# Reading side-chain swaps in a minibinder against a Rhabditida amidohydrolase

The surface this binder covered, on an amidohydrolase from Rhabditida, was mostly helical, with aromatic and aliphatic side chains bordered by charged residues and tryptophan-bearing loops. The binder was a three-helix design of 66 residues. All structures and effects here came from computation, and none from experiment.

Target sequence, possibly a single domain: MASWCADHLRDTNAWSLEGLPLSVNSDEAAKMFDSAVRQLVSWTDCEQLGGISGTMERMMNAEPEFLMGRVFSLGLDAIGTGKSVRRHPSYKAELDVLLADSANLGTIREQRHAKAVHFFANGWD

Starting binder: GRSREEFEEALKDFIKFLFEEQNIKNERVMRLNVKLAMYQADNKMRGDPDDDEMEKLKDELRRLLQ

Co-folded model of the target and the binder:
């Protein structure tokens, strides 16, 4: 499982050839996004990449404005770190900026991701 | 306020979209992911984790992804 999370990661061209284009310029960012999603959906850290945290750090360092990287990072914060829009005003601001940026720069698919995270991060109660 | 069911539905959409990014179509794997994410979110709210159940679900998930 852990080896799959680092195996044949998709660069920007590979993502596009599969009909899943990303609004990304960096091949490193695209590959780290691929791995980060694999690690999340398998609930398995890839030690080779420093776990999901190390993977996401490489991803965001390679392209800080990467739209889907921001979607993924903010979504994971709502699940794993206890952030909420009620207790963390800066987190809400990041979500609002993400939604606006996705509307201007994102594909329809990326806009759907951003909307889902924006709703999801509000939590319940 | 937002209900737990509304939160779960939004979470399901987030996970479903990630599955599309990986071309994963196994419905059981998706349901396990949603369940694990809900357990993680519940643990955050309660502070009383059910680590044994989560580990069982993770093991099943990994087996199905092989």
């Amino acid at each position: 499982m852990a080896s799959w999370c680092a195996d044949h990661l998709r660069d920007t061209n590979a993502w596009s050839l599969e009909g899943l284009p990303l609004s990304v310029n960096s091949d490193e960012a695209a590959k780290m996004f691929d791995s980060a999603v694999r690690q999340l959906v398998s609930w398995t850290d890839c030690e080779q990449l420093g776990g999901i945290s190390g993977t996401m750090e490489r991803m965001m360092n390679a392209e800080p404005e990467f739209l889907m990287g921001r979607v993924f990072s903010l979504g994971l914060d709502a699940i794993g770190t206890g952030k909420s829009v009620r207790r963390h005003p800066s987190y809400k601001a990041e979500l609002d900026v993400l939604l606006a940026d996705s509307a201007n720069l994102g594909t329809i698919r990326e806009q759907r991701h951003a909307k889902a995270v924006h709703f999801f991060a509000n939590g319940w109660d | 306020g937002r209900s737990r069911e509304e939160f779960e539905e939004a979470l399901k959409d987030f996970i479903k979209f990630l599955f599309e990014e990986q071309n994963i179509k196994n419905e059981r794997v998706m349901r396990l992911n949603v369940k694990l994410a809900m357990y993680q979110a519940d643990n955050k709210m309660r502070g009383d984790p059910d680590d044994d159940e989560m580990e069982k679900l993770k093991d099943e998930l990994r087996r199905l992804l092989q």

Every swap was in the binder, and each variant was built on, and compared with, the best design so far.

## Variant 1

The swaps were p.Leu11Tyr, p.Ile24Gln and p.Asn33Asp. Leu11 had rested on target Ile79 and Phe120, Ile24 had grazed target Trp4 and Val41, and Asn33 had hydrogen-bonded to target Trp43 and the Val41 backbone.

Flag on this trio: a large predicted affinity loss. No reliable binding arrangement emerged, so contacts could not explain it. Tyrosine may have crowded its site, or aspartate may have lacked a needed hydrogen-bond donor.

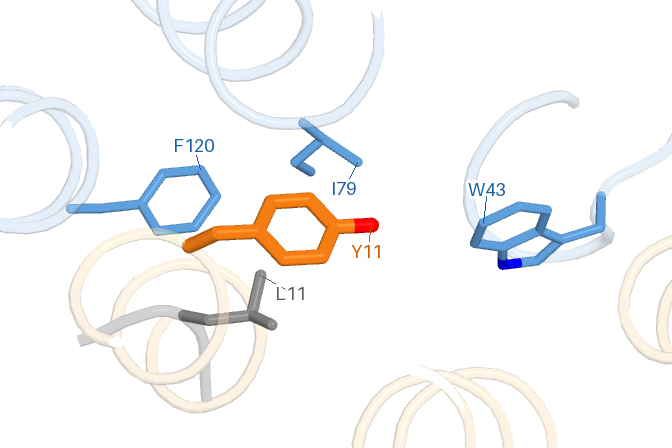
The p.Leu11Tyr swap overlaid on the earlier pose, with the old side chain gray, the new one orange, and target Trp43, Ile79 and Phe120 blue. These views use one predicted model apiece and draw its polar contacts as dashes; the text follows the consensus of the predictions, so the two can differ.

## Variant 2

Here p.Leu11Gln replaced the leucine lying against target Ile79 and Phe120, while p.Ala37Leu enlarged a residue that scarcely reached target Trp43 and Ile79.

On the target, the pair was modelled as a probable wash and was not kept. Gln11 retained only target Ile79, while Leu37 settled against target Trp43 and Ile79. Packing gained at one position may have offset packing lost at the other.

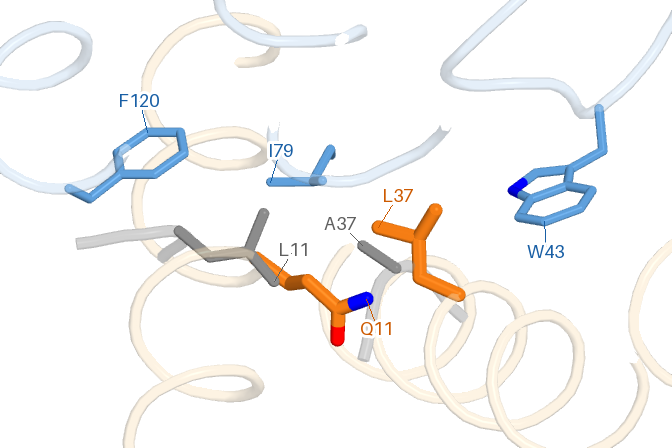
Swaps p.Leu11Gln and p.Ala37Leu beside target Trp43, Ile79 and Phe120.

## Variant 3

This variant combined p.Arg2Trp, p.Asp13Lys and p.Leu65Tyr. Arg2 had engaged target Phe119, Trp124 and Asp125, Asp13 had skimmed target Ala116, and Leu65 had touched target Met1 and Ser42.

For this variant, the predicted strength of binding shrank. Trp2 lay on target Phe119, Phe120 and Gly123, Tyr65 hydrogen-bonded to the target's Val41 backbone, and Lys13 found no steady partner. Possibly lysine was unwelcome near the target's arginines.

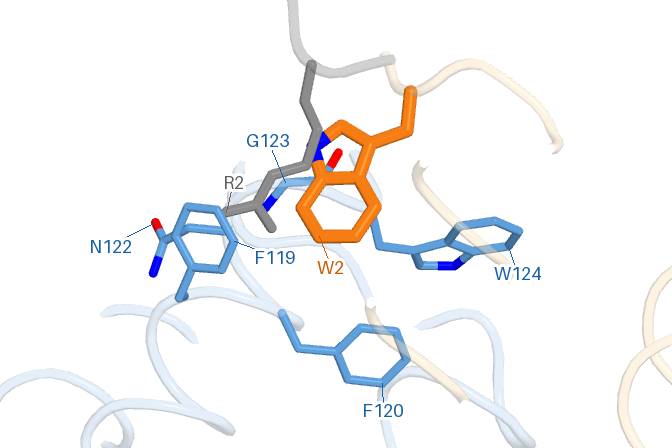
The p.Arg2Trp swap near target Phe119, Phe120 and Gly123.

## Variant 4

Next came p.Phe19Ala, p.Leu61Tyr and p.Leu65Ile. Phe19 had covered target Val41, Leu61 target Ser42 and Trp43, and Leu65 target Met1 and Ser42.

Flag on the combination: a steep drop in computed affinity. The binder could not be placed with confidence. Removing one ring while forcing in another may have disrupted packing around target Val41 to Trp43.

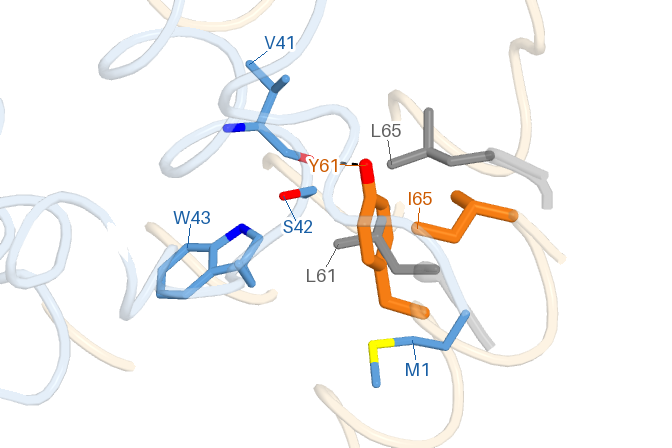
Swaps p.Leu61Tyr and p.Leu65Ile with target Met1, Val41, Ser42 and Trp43.

## Variant 5

Still on the starting design, p.Arg2Leu came with p.Met45Arg. Both old residues had touched target Trp124, and Arg2 had also hydrogen-bonded to the backbones of target Phe119 and Asp125.

On the target, the pair was predicted to be an improvement, and both swaps were carried forward. Leu2 lay against target Phe119 and Phe120, with backbone hydrogen bonds to target Gly123 and Asp125. Arg45 bonded to the backbones of target Trp124 and Asp125. Either leucine's nonpolar fit or arginine's long-reaching donors could have helped.

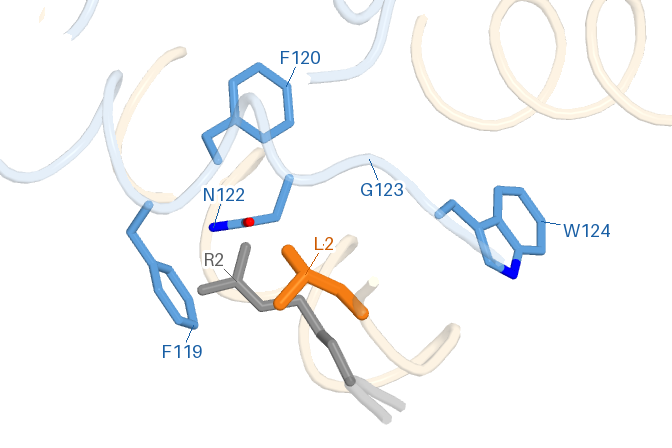
The p.Arg2Leu swap beside target Phe119, Phe120 and Asn122.

## Variant 6

The swaps were p.Phe14Tyr, p.Glu20Asp and p.Arg62Gln. Phe14 had sat among target Phe72, Gly75, Ile79, Val117 and Phe120. Glu20 had brushed target Leu20 and His113, and Arg62 had hydrogen-bonded to target Trp43 and Thr44.

For this variant, modelled binding weakened. Tyr14 bonded to the target's Phe72 backbone, and Gln62 switched to its Ser42 backbone. Burying a hydroxyl in a greasy pocket may have cost more than it returned, though losing arginine's bonds was equally plausible.

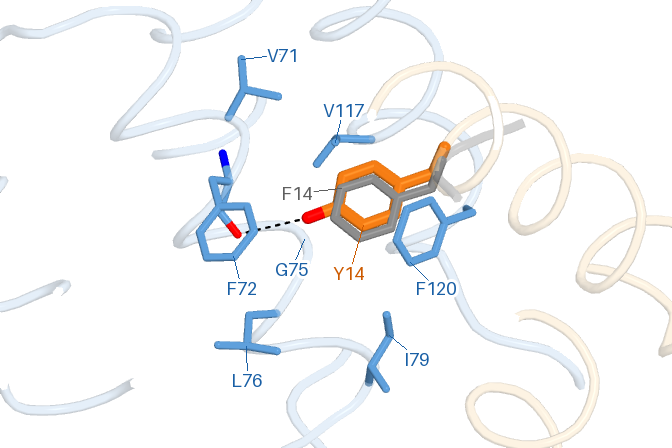
The p.Phe14Tyr swap among target Phe72, Gly75, Ile79 and Val117.

## Variant 7

Here p.Leu2Phe was paired with p.Phe7Asn. Both old residues had contacted target Phe120 and Gly123, with Leu2 also on target Phe119 and Phe7 on target Trp124.

Flag on the pair: a possible no-op for predicted affinity, so neither stayed. Phe2 held target Phe119 and Gly123, while Asn7 kept only target Trp124. The reduced packing did not explain the tie, but this edge seemed forgiving.

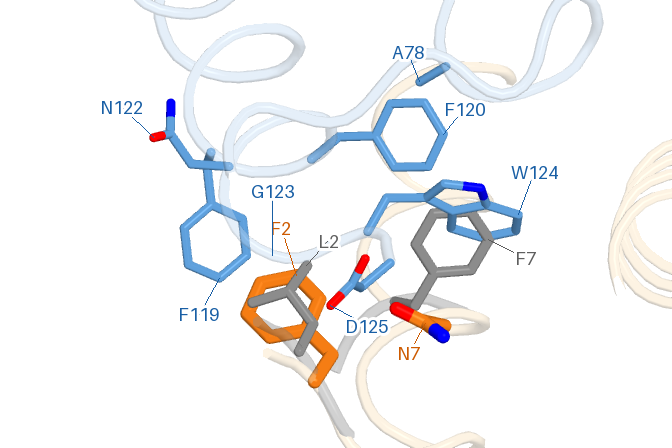
Swaps p.Leu2Phe and p.Phe7Asn near target Phe119, Phe120 and Trp124.

## Variant 8

This variant carried p.Leu2Tyr and p.Leu18Trp. Leu2 had lain along target Phe119 and Phe120, and Leu18 had nestled among target Val37, Leu40, Val41 and Phe72.

On the target, the pair was computed to be a severe impairment. Tyr2 hydrogen-bonded to the target's Phe119 backbone. Trp18 reached target Phe33, Val71 and His113, while binder Phe14 lost target Phe72. The bulky indole may have displaced the first helix, although neither swap was tested alone.

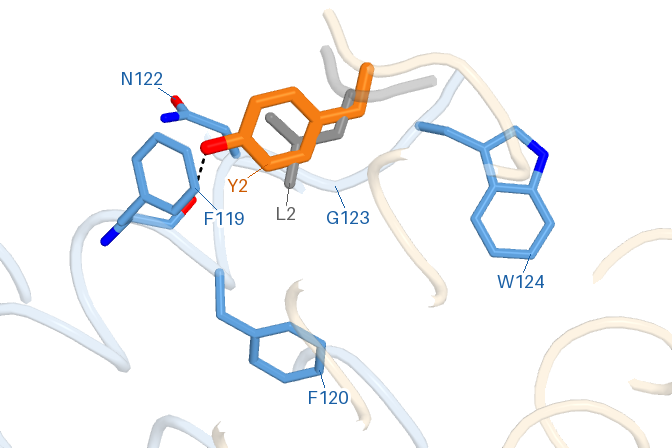
The p.Leu2Tyr swap with target Phe119, Asn122, Gly123 and Trp124.

## Variant 9

A single swap, p.Phe7Trp, enlarged the ring resting on target Phe120, Gly123 and Trp124.

For the p.Phe7Trp variant, the expected strength of binding held about level, and Phe7 stayed. Trp7 touched the same target residues, suggesting that its extra area had little more to cover.

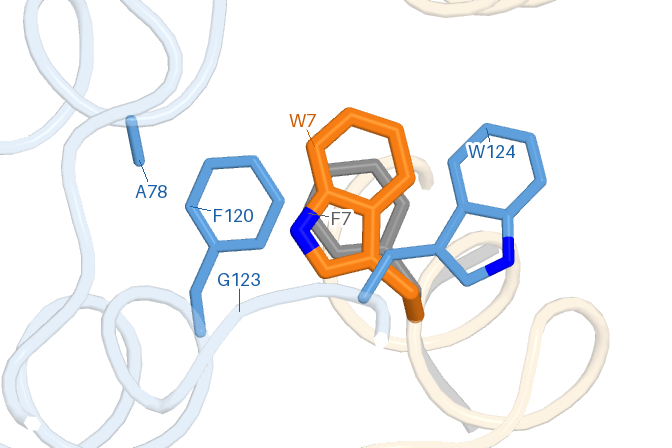
The p.Phe7Trp swap beside target Phe120, Gly123 and Trp124.

## Variant 10

Another lone swap, p.Phe14Trp, changed the ring enclosed by target Phe72, Gly75, Ile79, Val117 and Phe120.

Flag on p.Phe14Trp: a predicted affinity gain, and it joined the best design so far. Trp14 kept those neighbors and added packing and a hydrogen bond with target His113. The indole probably filled the pocket better while offering its NH to a partner that tyrosine's hydroxyl had not engaged.

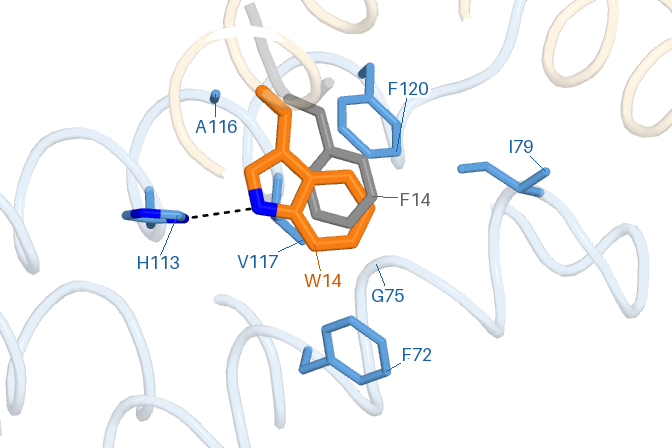
The p.Phe14Trp swap among target Phe72, Ile79, His113 and Phe120.

## Variant 11

The swaps were p.Leu2Ile, p.Gln22Val and p.Met54Phe. Leu2 had contacted target Phe119, Phe120 and Asn122. Gln22 had hydrogen-bonded to target Asp34 and Arg38 while touching Val37, and Met54 had leaned on target Trp43.

On the target, the trio was modelled as a probable improvement, and all were kept. Ile2 held target Phe119 and Asn122, Val22 only target Val37, and Phe54 target Trp43. Aromatic packing may have helped, and glutamine's bonds may have offered little over bonds to water, but the credit could not be divided.

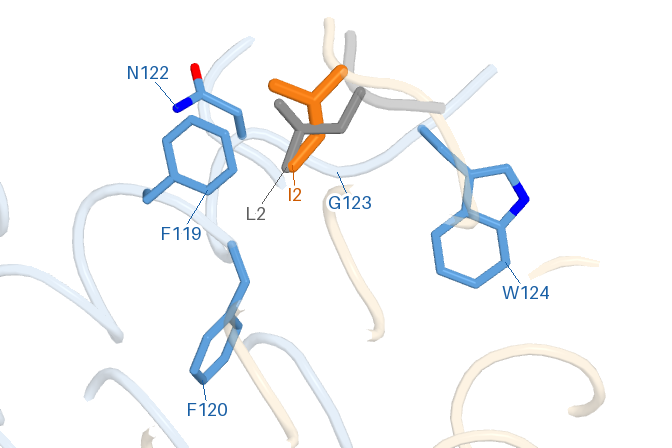
The p.Leu2Ile swap near target Phe119, Asn122 and Gly123.

## Variant 12

Here p.Ile24Leu accompanied p.Leu61Arg. Ile24 had by now rested on target Trp4, and Leu61 on target Ser42 and Trp43.

For this variant, predicted binding strength fell sharply. Leu24 shifted to target Val41. Arg61 bonded to the backbones of target Val41 and Ser42, while binder Arg62 lost its bond to target Thr44. Putting a charge into a leucine's nonpolar surroundings may have outweighed the new bonds.

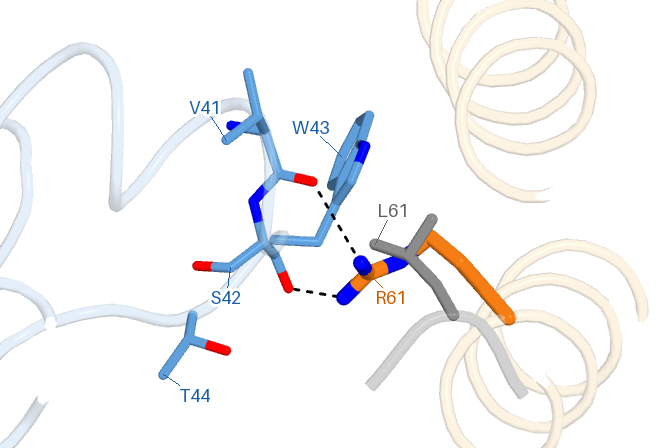
The p.Leu61Arg swap beside target Val41, Ser42, Trp43 and Thr44.

## Variant 13

This variant combined p.Gly1Leu, p.Leu36Phe and p.Met38Leu. Gly1 had hardly reached target Arg86, Asn122 and Gly123, while Leu36 had lain on target Trp43 and Met38 on target Trp124.

Flag on the set: a large modelled affinity loss. Leu1 met target Asp125, Phe36 stayed on target Trp43, and Leu38 had no lasting target contact. A nonpolar group beside aspartate, crowding at binder position 36 or looser packing on target Trp124 could each have contributed.

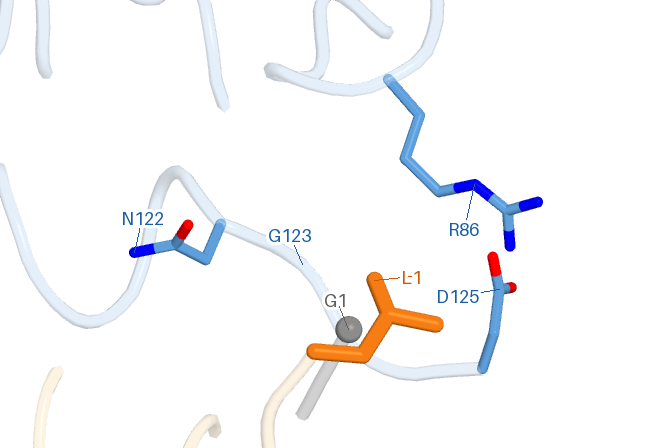
The p.Gly1Leu swap with target Arg86, Asn122, Gly123 and Asp125.

## Variant 14

On its own, p.Met38Gln replaced the methionine touching target Trp124 with a polar side chain of similar length.

On the target, p.Met38Gln was a predicted impairment. Gln38 made no stable target contact, and binder Ala41 also lost target Trp124. As leucine had disengaged here too, methionine's flexible, nonpolar reach probably helped seat the second helix.

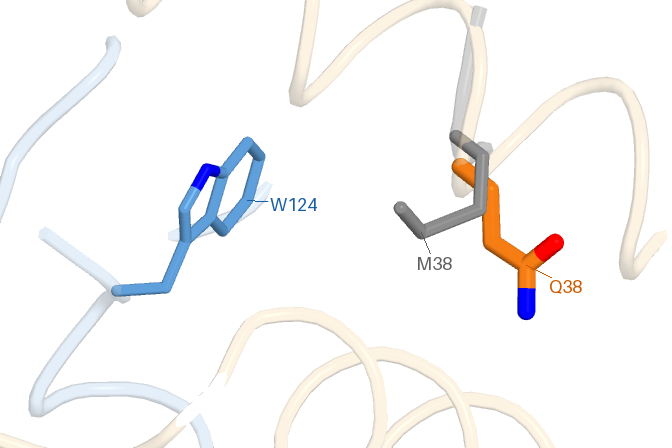
The p.Met38Gln swap beside target Trp124.

## Variant 15

The swaps were p.Ile2Met, p.Ser3Leu and p.Phe17Ser. Ile2 had touched target Phe119 and Asn122, Ser3 had grazed target Trp124, and Phe17 had covered target Arg112 and His113.

For this variant, computed binding strength was about unchanged, and nothing was adopted. Met2 lay on target Phe119, Phe120 and Gly123, Leu3 remained peripheral, and Ser17 kept target His113. Either the ring at binder position 17 mattered little or the other swaps compensated.

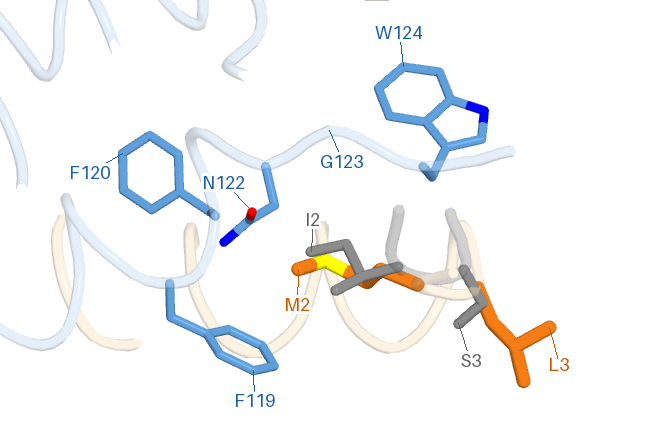
Swaps p.Ile2Met and p.Ser3Leu near target Phe119, Phe120 and Trp124.

## Variant 16

Next, p.Ala41Val and p.Lys44Ala altered residues that had touched target Trp124 and Gly80, respectively.

Flag on the pair: little change in expected affinity, so neither was retained. Val41 added target Ile79 and Ala44 met target Thr81, while binder Asp42 lost target Trp124. These small packing changes may have cancelled.

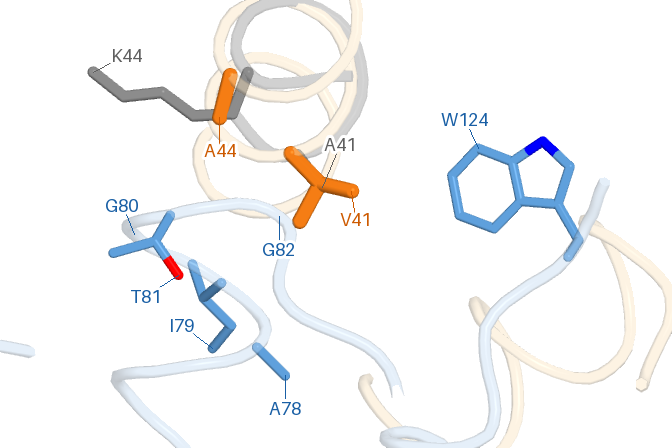
Swaps p.Lys44Ala and p.Ala41Val with target Ile79, Gly80, Thr81 and Trp124.

## Variant 17

This variant carried p.Val22Trp, p.Asn33Val and p.Asp42Ile. Val22 had touched target Val37, Asn33 had hydrogen-bonded to target Val41 and Trp43, and Asp42 had rested on target Trp124.

On the target, the trio was predicted to be a major impairment. Trp22 moved to target Trp15, Leu20, Leu22 and Phe33, and binder Leu18 lost target Val37. Val33 and Ile42 kept their predecessors' neighbors, but asparagine's hydrogen bonds were gone. That loss and tryptophan's bulk were both plausible causes.

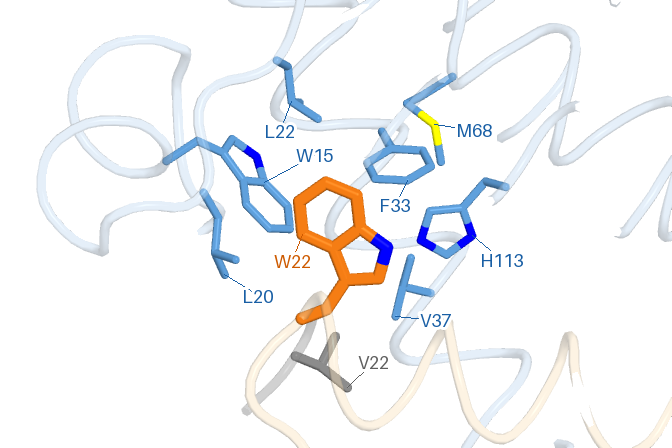
The p.Val22Trp swap among target Trp15, Leu20, Phe33 and Val37.

## Variant 18

The swaps were p.Glu6Asp, p.Glu20Phe and p.Leu36Glu. Glu6 had contacted target Phe119, Glu20 had skimmed target Leu20, and Leu36 had pressed on target Trp43.

For this variant, the modelled strength of binding shrank greatly. Asp6 kept target Phe119, Phe20 lay on target Leu20 and Arg109, and Glu36 hydrogen-bonded to target Trp43. The added contacts did not explain the drop, though partly burying the Glu36 carboxylate might have.

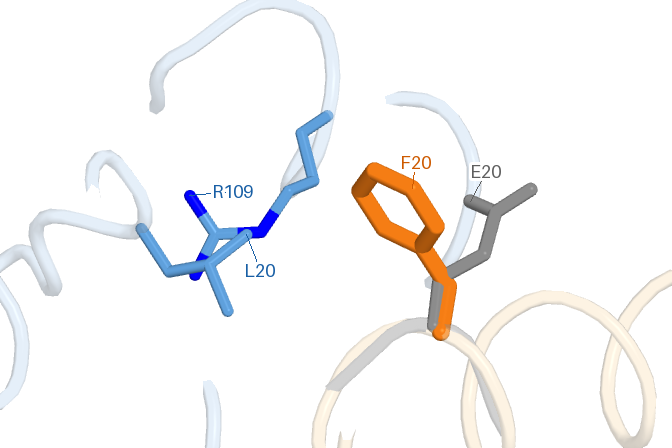
The p.Glu20Phe swap beside target Leu20 and Arg109.

## What the predictions favored

The best design overall was variant 11, with far better predicted binding than the start. Its net swaps were p.Arg2Ile (by way of leucine), p.Phe14Trp, p.Gln22Val, p.Met45Arg and p.Met54Phe.

Final binder: GISREEFEEALKDWIKFLFEEVNIKNERVMRLNVKLAMYQADNKRRGDPDDDEFEKLKDELRRLLQ

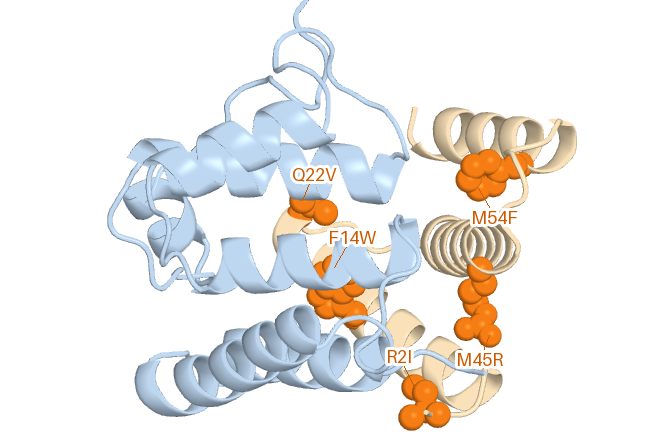
The final complex, target pale blue and binder pale orange, with side chains that differ from the start as orange spheres.

On the binder's first helix, the predictions favored tryptophan at position 14, filling a nonpolar pocket and bonding to target His113. This was the only gain traced to a single swap. Modest aliphatic residues at binder positions 11, 18 and 22 completed that face, and binder Glu21 formed a salt bridge with target Arg109, though it was never varied.

Around target Trp43, the favored binder offered Asn33 and Arg62 for hydrogen bonds, with nonpolar Leu36, Phe54 and Leu61. At target Trp124, it offered Met38 for packing and Arg45 for bonds to the backbone. Binder positions 2 and 7 appeared more permissive, with an aliphatic residue at 2 present in every improved design.

The predictions disfavored glutamine at binder position 38. Less certainly, because the swaps came in groups, they argued against tryptophan at 18 or 22, tyrosine at 11, 14 or 61, charge at 36 or 61, and replacing Asn33.